# Designing a nanobody against ureidoglycolate hydrolase

The target is bacterial ureidoglycolate hydrolase: MEIKVKYPTPDNFTKFGTIVVPSFKESPATFSENHNYWHNVADISQLGEEGTVGFLEIKRKEREFVLDKIERHRYALETFIPISGVGIFCLAPATPDKNVPDISSIEAFWIDGTASFFLAPGVWHWLPFTLTPEMKFVLLLKKSTVEKDLEIVDLPEKVKIVLTK

The starting nanobody, numbered sequentially along its chain: QVQLVESGGGLVQPGGSLRLSCAASRSISDIISLGWYRQAPGKERESVASHVDDTIPDYADSVKGRFTISRDNAKNTVYLQMNSLKPEDTAVYYCTTLGSGSSSLSWGQGTQVTVSS

In silico complex, binder last:
Amino acid sequence: MEIKVKYPTPDNFTKFGTIVVPSFKESPATFSENHNYWHNVADISQLGEEGTVGFLEIKRKEREFVLDKIERHRYALETFIPISGVGIFCLAPATPDKNVPDISSIEAFWIDGTASFFLAPGVWHWLPFTLTPEMKFVLLLKKSTVEKDLEIVDLPEKVKIVLTK
Amino acid sequence: QVQLVESGGGLVQPGGSLRLSCAASRSISDIISLGWYRQAPGKERESVASHVDDTIPDYADSVKGRFTISRDNAKNTVYLQMNSLKPEDTAVYYCTTLGSGSSSLSWGQGTQVTVSS
């Protein structure tokens, strides 16, 4: 199975959660000659009192861009805020009534540092593939997510990630 | 498939400079990513520099400020300028490319860089 990489947009990301990009349809909440501010662009209240900040560092490995495993957190949203690097994020919509993703629904998105990814609870994802020597992210998640809310599954077939301009 | 041939390696003293070149068998102007890896004895290969399409070049922390990746599209050549070399930079250096429509890197044969007094 092959999938092509694409840029995330507010329209094409809705099934995975919220994407925050530097392009808004609404007028800014406040503005001046040298700034614009949009408020309430994503909701993290689901994290509640268990909310925490993580830091993710990915070092580039010598491997093909092939997805053969995927993971989810059923009970927590997870936010990936890029700090540095360029890479590819593979996602599938949540499947609350199943223990596996729908493999035909897997999509691949560029991480070019311009967008922040707010994954809804249960959204399937994998560690980003990096095209740079390293990638770094600030993560928002629940304190218990890593220890108590992690499901990893093998995909029934390998998914090749085909890079396009 | 792109064929890649590295050159410019050699023996250099600590603090010295070398410029690696990588000749490509076809145009590099439409390649998504250009990069350099290195492999020191007994170590895994590591990415040291990359230039992804329209982005700013990126570097491993261990070489930032010392190494510079560049390209000459007219000559189909990728370069790695290495300054302030340290013994830790001793490795075989590999040129890599990632073409549009691909899911894996193309690799050169490697060129040896040795930093020793």
């Amino acid at each position: 199975m092959e999938i092509k990489v694409k840029y995330p947009t507010p329209d094409n990301f809705t099934k995975f959660g919220t994407i925050v990009v530097p392009s808004f349809k609404e007028s800014p909440a406040t503005f001046s000659e040298n700034h614009n501010y949009w408020h309430n662009v994503a909701d993290i209240s689901q994290l509640g009192e268990e909310g925490t900040v993580g830091f993710l560092e990915i070092k580039r490995k010598e491997r093909e861009f092939v997805l053969d495993k995927i993971e989810r957190h059923r009970y927590a949203l997870e936010t990936f805020i890029p700090i540095s690097g360029v890479g590819i994020f593979c996602l599938a919509p949540a499947t609350p009534d199943k223990n596996v993703p729908d493999i035909s629904s897997i999509e691949a998105f560029w991480i070019d540092g311009t967008a922040s990814f707010f994954l809804a609870p249960g959204v399937w994802h994998w560690l980003p593939f990096t095209l740079t020597p390293e990638m770094k992210f600030v993560l928002l998640l629940k304190k218990s997510t890593v220890e108590k809310d992690l499901e990893i599954v093998d995909l029934p077939e390998k998914v090749k990630i085909v890079l396009t301009k | 498939q792109v064929q890649l041939v590295e050159s410019g390696g050699g023996l250099v003293q600590p603090g010295g400079s070398l410029r690696l070149s990588c000749a490509a068998s076809r145009s590099i102007s439409d390649i998504i990513s250009l990069g350099w890896y290195r492999q020191a004895p007994g170590k895994e290969r590591e990415s040291v520099a990359s230039h992804v399409d329209d982005t700013i070049p990126d570097y491993a922390d261990s070489v930032k400020g010392r190494f510079t990746i560049s390209r000459d599209n007219a000559k189909n050549t990728v370069y790695l300028q290495m300054n302030s070399l340290k013994p830790e930079d001793t490795a075989v250096y590999y040129c890599t490319t990632l073409g549009s429509g691909s899911s894996s890197l193309s690799w050169g044969q490697g060129t040896q860089v040795t930093v020793s007094s």

All structures and binding effects here are computed predictions that experiments would have to confirm.

## 1. S50F+G101Y

The starting nanobody is the first template. Its Ser50, in CDR2, hydrogen-bonds to the backbone of target Leu131, and its Gly101, in CDR3, pairs backbone to backbone with target Leu163. With both replaced by aromatic residues, the design ranks far lower and has no reliable binding pose. Either ring may be too large for a site that approaches the target backbone so closely.

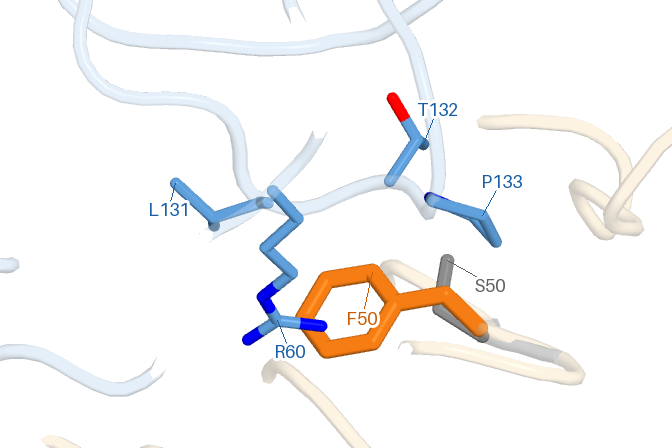
S50F laid onto the template's pose, with the old side chain gray, the new one orange, and target Arg60, Leu131, Thr132 and Pro133 blue. Here and below, any dashes link polar atoms that lie close in one sampled model; some don't hold up in repeat predictions, and the text doesn't count them.

## 2. D53S+Y59R+L98G

Binder Asp53 and Tyr59 only graze target Lys165 and Pro133, respectively, whereas binder Leu98 rests against target Phe65, Leu131 and Leu163. The predicted loss is large, and the nanobody cannot be placed with confidence. Removing leucine from that hydrophobic patch is a plausible cause, though the other substitutions may contribute.

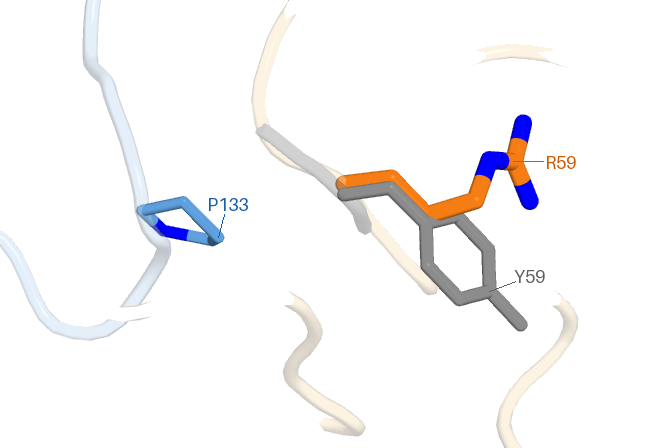
Y59R beside target Pro133.

## 3. S29G+D53Q+S103R

The backbone of binder Ser29 hydrogen-bonds to target Lys165, which binder Asp53 brushes, and binder Ser103 shares a backbone hydrogen bond with target Phe65. Predicted affinity is far lower. No dependable complex emerges to show why, but an arginine near target Lys160 could bring both crowding and charge repulsion.

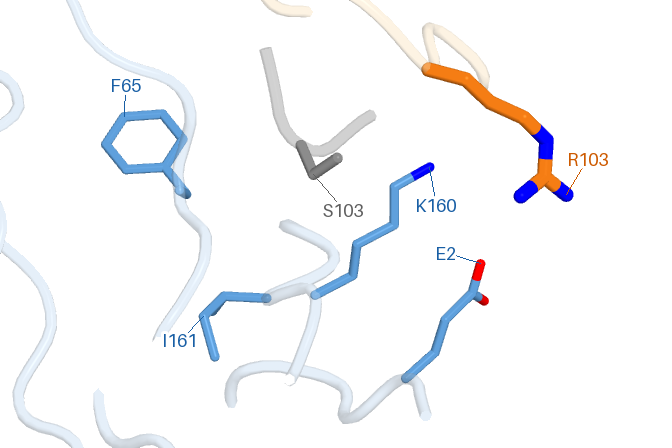
S103R laid onto the template's pose, with target Phe65, Lys160 and Ile161.

## 4. T55H+G99L+S100D

Binder Thr55 lies against target Val86. In CDR3, Gly99 skims target Leu163, and Ser100 skims the target's C-terminal residues, Leu163 to Lys165. The modelled interface improves, and this design becomes the template.

His55 reaches target Asp112 as well as Val86, while Leu99 still makes little contact. Asp100 hydrogen-bonds to the backbone of target Lys165, and the unchanged binder Asp53 gains a salt bridge to that lysine. A firmer hold on the C-terminus and histidine's broader surface may both help, but their effects cannot be separated.

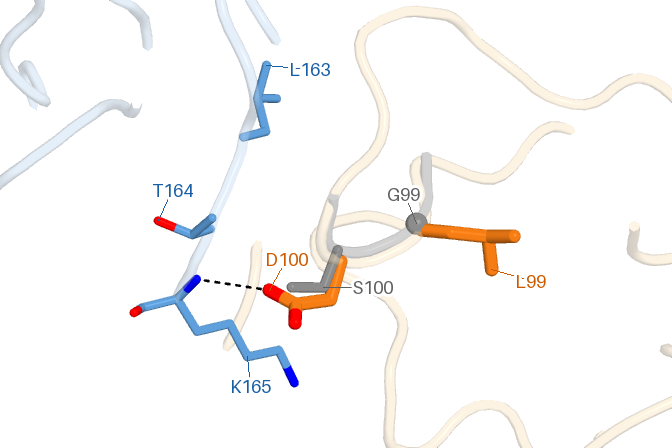
S100D and G99L beside target Leu163, Thr164 and Lys165.

## 5. S50F+L98W+G101V

Binder Ser50 and Gly101 bond to the target backbone at Leu131 and Leu163, and binder Leu98 sits against those leucines and target Phe65. Enlarging all three is predicted to be severely damaging, leaving no credible pose. As in design 1, overcrowding is a reasonable inference: even a hydrophobic patch has limited room for a hydrophobic side chain.

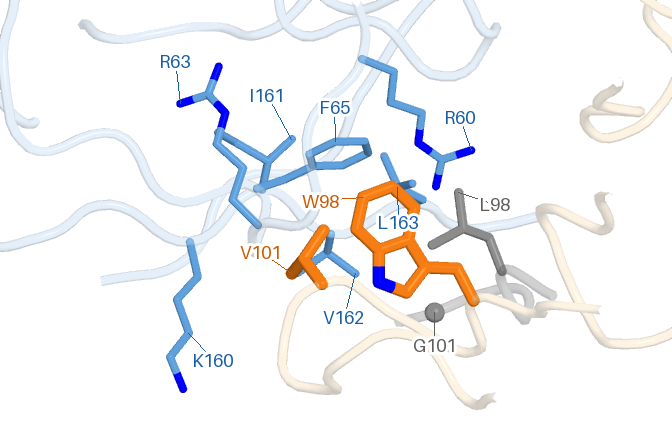
L98W and G101V with target Arg60, Arg63, Phe65 and Lys160 to Leu163.

## 6. D58E+S102G

Binder Asp58 contacts target Thr132, and binder Ser102 pairs with the backbone of target Leu163. Predicted affinity is essentially unchanged, so the template stays. Both contacts survive, and binder Ser50 now also meets target Thr132. Position 102 bonds through its main chain, which probably explains why its side chain is dispensable.

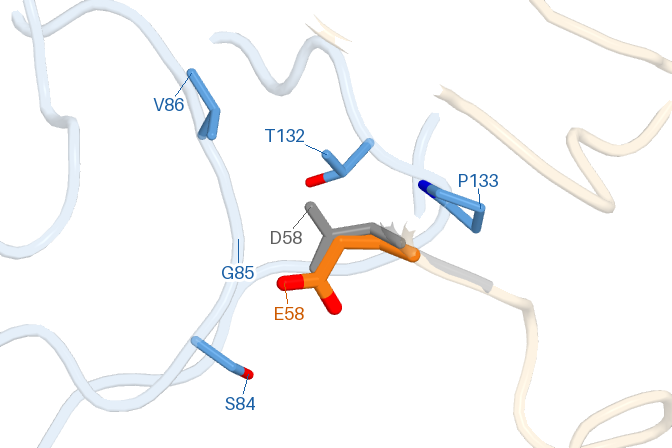
D58E among target Ser84, Gly85, Val86, Thr132 and Pro133.

## 7. D58E+S103G+L105G

Binder Asp58 touches target Thr132, and binder Leu105 grazes target Arg60. In this template, Ser103 bonds to the backbones of target Phe65 and Ile161 and leans on target Lys160. The design ranks far lower, with no trustworthy pose. Since D58E is tolerated in design 6, suspicion falls on the glycines, which remove side chains and may make CDR3 too flexible to pair with the target.

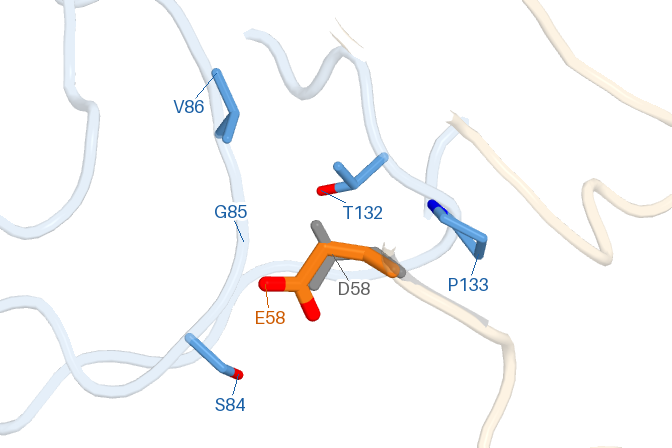
D58E with target Ser84 to Val86, Thr132 and Pro133.

## 8. D100K+S103D+S104V

In CDR3, Asp100 bonds to the backbone of target Lys165, Ser103 engages target Phe65, Lys160 and Ile161, and Ser104 rests on target Glu64. A large predicted loss follows, and the binding mode becomes uncertain. Lys100 could repel target Lys165, although the other substitutions might equally disturb the loop's backbone pairing.

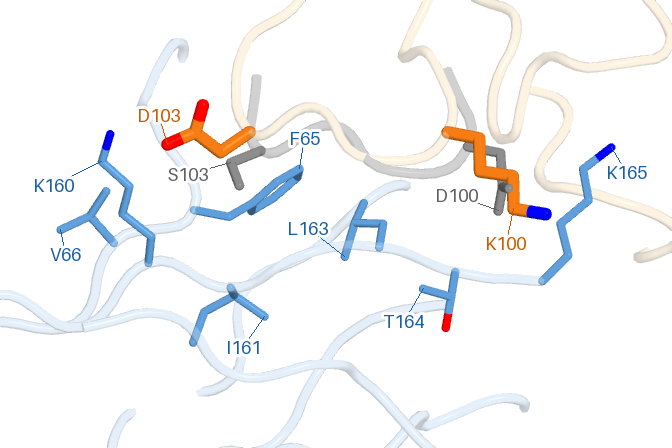
S103D and D100K with target Phe65, Lys160, Ile161 and Leu163 to Lys165.

## 9. I31T+D58E+S103N

The backbone of binder Ile31 bonds to target Lys165. Binder Asp58 meets target Thr132, and binder Ser103 meets target Phe65, Lys160 and Ile161. The combination is predicted to be tolerated, ranking about level with the template, which is kept.

Thr31 and Glu58 preserve the old contacts, and binder Ser50 again reaches target Thr132. Asn103 gives up only the hydrogen bond to target Ile161, suggesting that this bond is not essential.

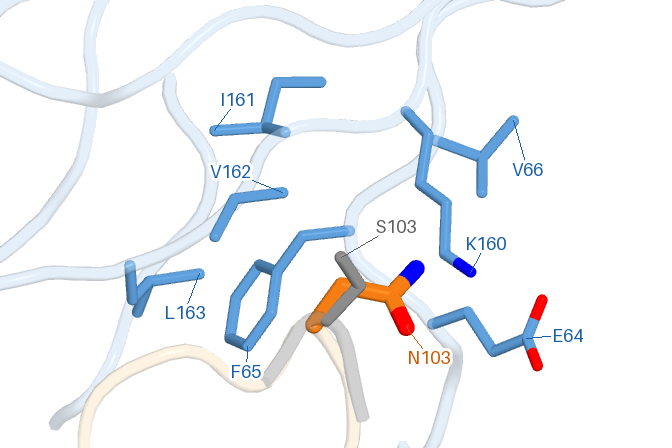
S103N with target Glu64 to Val66 and Lys160 to Leu163.

## 10. D30S+L105F

Binder Asp30 lies at the fringe of target Lys165, and binder Leu105 at the fringe of target Arg60. Predicted affinity is lower. Ser30 remains peripheral, while Phe105 presses against target Arg60 and Phe65, so the added contacts do not explain the result. The ring may fit awkwardly, or losing a negative charge near target Lys165 may be costly.

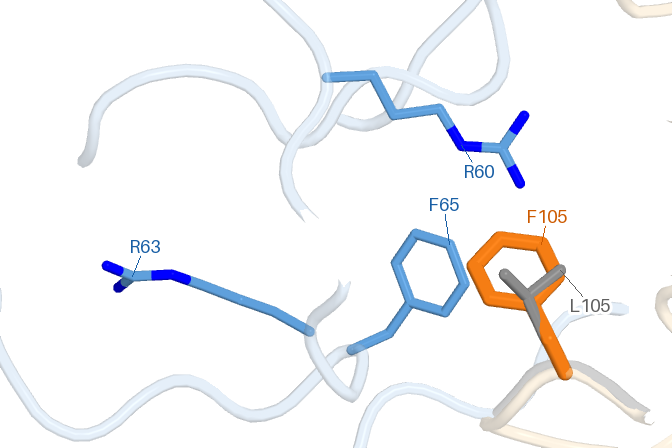
L105F beside target Arg60, Arg63 and Phe65.

## 11. S50L+S104T

Binder Ser50 hydrogen-bonds to the backbone of target Leu131, and binder Ser104 lies against target Glu64. This design ranks far lower and yields no convincing complex. Leucine adds bulk and has no hydroxyl to make the bond, echoing the phenylalanine designs. However, both designs with a β-branched residue at 104 also fare badly, so threonine may share the blame.

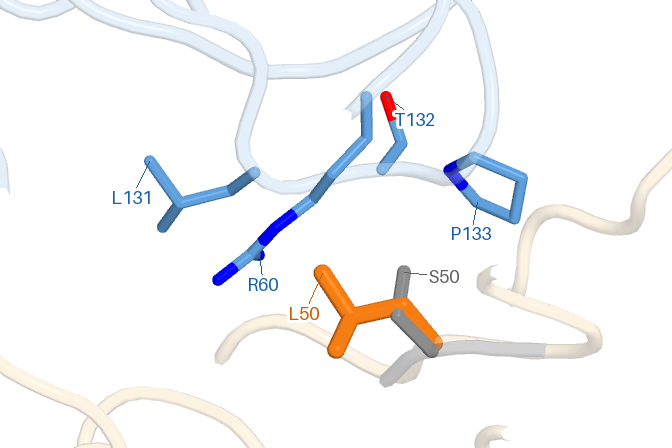
S50L with target Arg60 and Leu131 to Pro133.

## 12. S50R+Y59S

Binder Ser50 bonds to the target backbone at Leu131, while binder Tyr59 has only a glancing contact with target Pro133. The modelled interface deteriorates sharply.

Ser59 stays marginal, and binder Ala60 gains contact with target Pro133. Arg50 keeps the hydrogen bond but brings its positive charge close to target Arg60. Repulsion may therefore add to the problem of size that every replacement of Ser50 suggests.

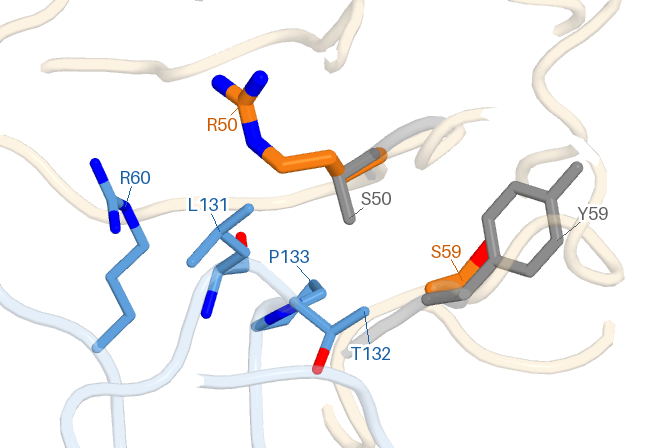
S50R and Y59S with target Arg60 and Leu131 to Pro133.

## 13. D58E+D100E

Binder Asp58 rests on target Thr132, and binder Asp100 bonds to the backbone of target Lys165. Each substitution keeps the charge and adds a methylene group. Predicted affinity is higher, and both are carried into a new template.

Glu58 extends to target Gly85, and binder Ser50 gains contact with target Thr132. Yet Glu100 only skims the target's C-terminus, and binder Glu44 loses a salt bridge to target Lys61. Earlier designs containing D58E show no gain, which hints at a role for Glu100, but the contacts offer no clear explanation.

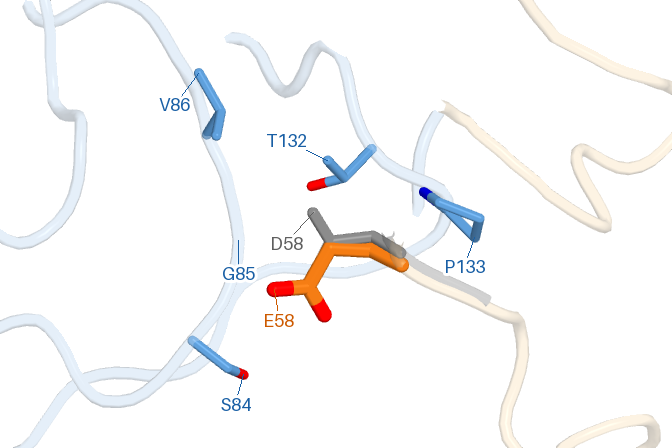
D58E near target Ser84, Gly85, Val86, Thr132 and Pro133.

## 14. S29D+D54G

Binder Ser29 now only brushes target Lys165, and binder Asp54 has no persistent target contact. The pair is predicted to be advantageous, and the design becomes the template.

Neither new residue adds a contact, but others shift. Binder Asp30 exchanges its backbone hydrogen bond to target Lys165 for a salt bridge, and the backbone of binder Ile31 bonds to that lysine. Binder Tyr37 gains a bond to the backbone of target Glu62. Meanwhile, binder Arg45 loses its salt bridge to that glutamate, and binder Glu58 leaves target Gly85. The benefit seems indirect, perhaps arising from a more acidic CDR1 or an easier CDR2 turn with glycine.

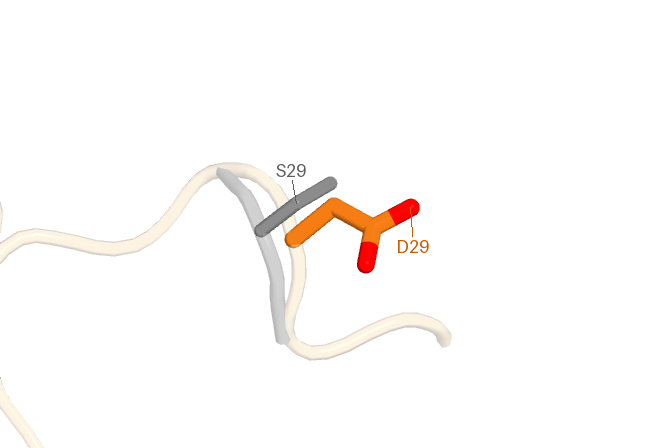
S29D, with no target residue near enough to be drawn.

## 15. E58V+L105Y

Binder Glu58 touches target Thr132, and binder Leu105 now lies along target Arg63, with their backbones hydrogen-bonded. The result is a large predicted loss.

Val58 contacts target Thr132 and Pro133. Tyr105 hydrogen-bonds to target Arg60 and also touches target Arg63 and Phe65, but its backbone bond is gone. Framework Tyr37, Arg45 and Asp61 lose contacts too. As may happen in design 10, a ring at 105 could win local contacts while displacing its surroundings, though removing the acid at 58 may also matter.

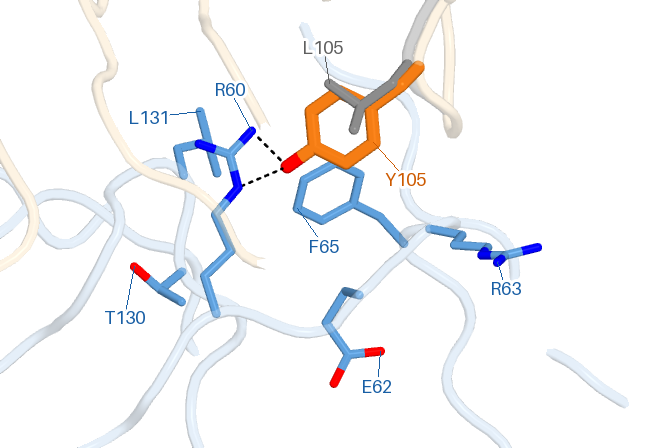
L105Y with target Arg60, Glu62, Arg63, Phe65 and Leu131.

## 16. L34T+D53L+E100D

Binder Leu34 makes no lasting target contact, and binder Asp53 forms a salt bridge with target Lys165. In this template, Glu100 hydrogen-bonds to target Thr164 and the Lys165 backbone. The design ranks lower and is set aside.

Thr34 remains out of contact, Leu53 cannot form the salt bridge, and Asp100 keeps only the bond to target Lys165. Binder Ile31 and Ile32 also let go of that lysine. At target Glu62, binder Arg45 and Trp107 gain contacts while binder Tyr37 loses its bond. A looser hold on the target's C-terminus is the likely cost.

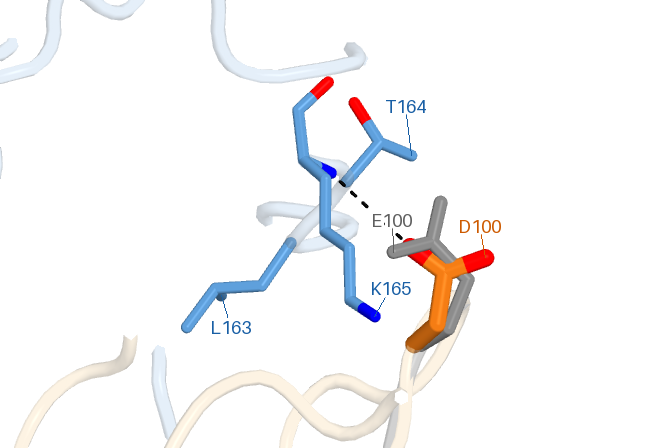
E100D beside target Leu163, Thr164 and Lys165.

## What this target wants from a binder

Design 14 is the best overall, ranking far higher than the start, with a confidently predicted interface. Relative to the start, it carries S29D+D54G+T55H+D58E+G99L+S100E.

Its sequence is: QVQLVESGGGLVQPGGSLRLSCAASRSIDDIISLGWYRQAPGKERESVASHVDGHIPEYADSVKGRFTISRDNAKNTVYLQMNSLKPEDTAVYYCTTLLEGSSSLSWGQGTQVTVSS

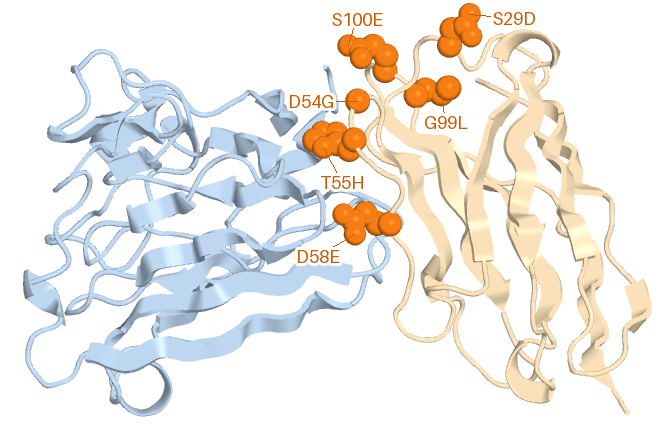
The final complex, with the target pale blue, the binder pale orange and the side chains that differ from the start as orange spheres.

The predictions favor a CDR3 that pairs with the target backbone: binder positions 101 and 102 with target Leu163, 103 with Phe65, and 105 with Arg63. Glycine appears to suit 101, serine or glycine 102, serine or asparagine 103, and leucine 105. Alongside, binder Leu98 covers the hydrophobic patch of target Phe65, Leu131 and Leu163.

They also favor acidic side chains around target Lys165, supplied by binder Asp30, Asp53 and Glu100. In CDR2, the preferred arrangement has a small hydrogen-bonding serine at 50, Val52 and His55 against target Val86, and an acidic residue at 58 against target Thr132. Framework Tyr37 and Ser47 contact target Arg60, and framework Asp61 forms a salt bridge with target Lys136, although no substitution tests these positions.

The predictions disfavor bulk at binder positions 50 and 101, glycine or tryptophan at 98, and glycine or aromatic rings at 105. Designs also rank lower when they put arginine, aspartate or glycine at 103, branch the side chain at 104, or remove acids near target Lys165. Because every design combines substitutions, each of these preferences remains an inference.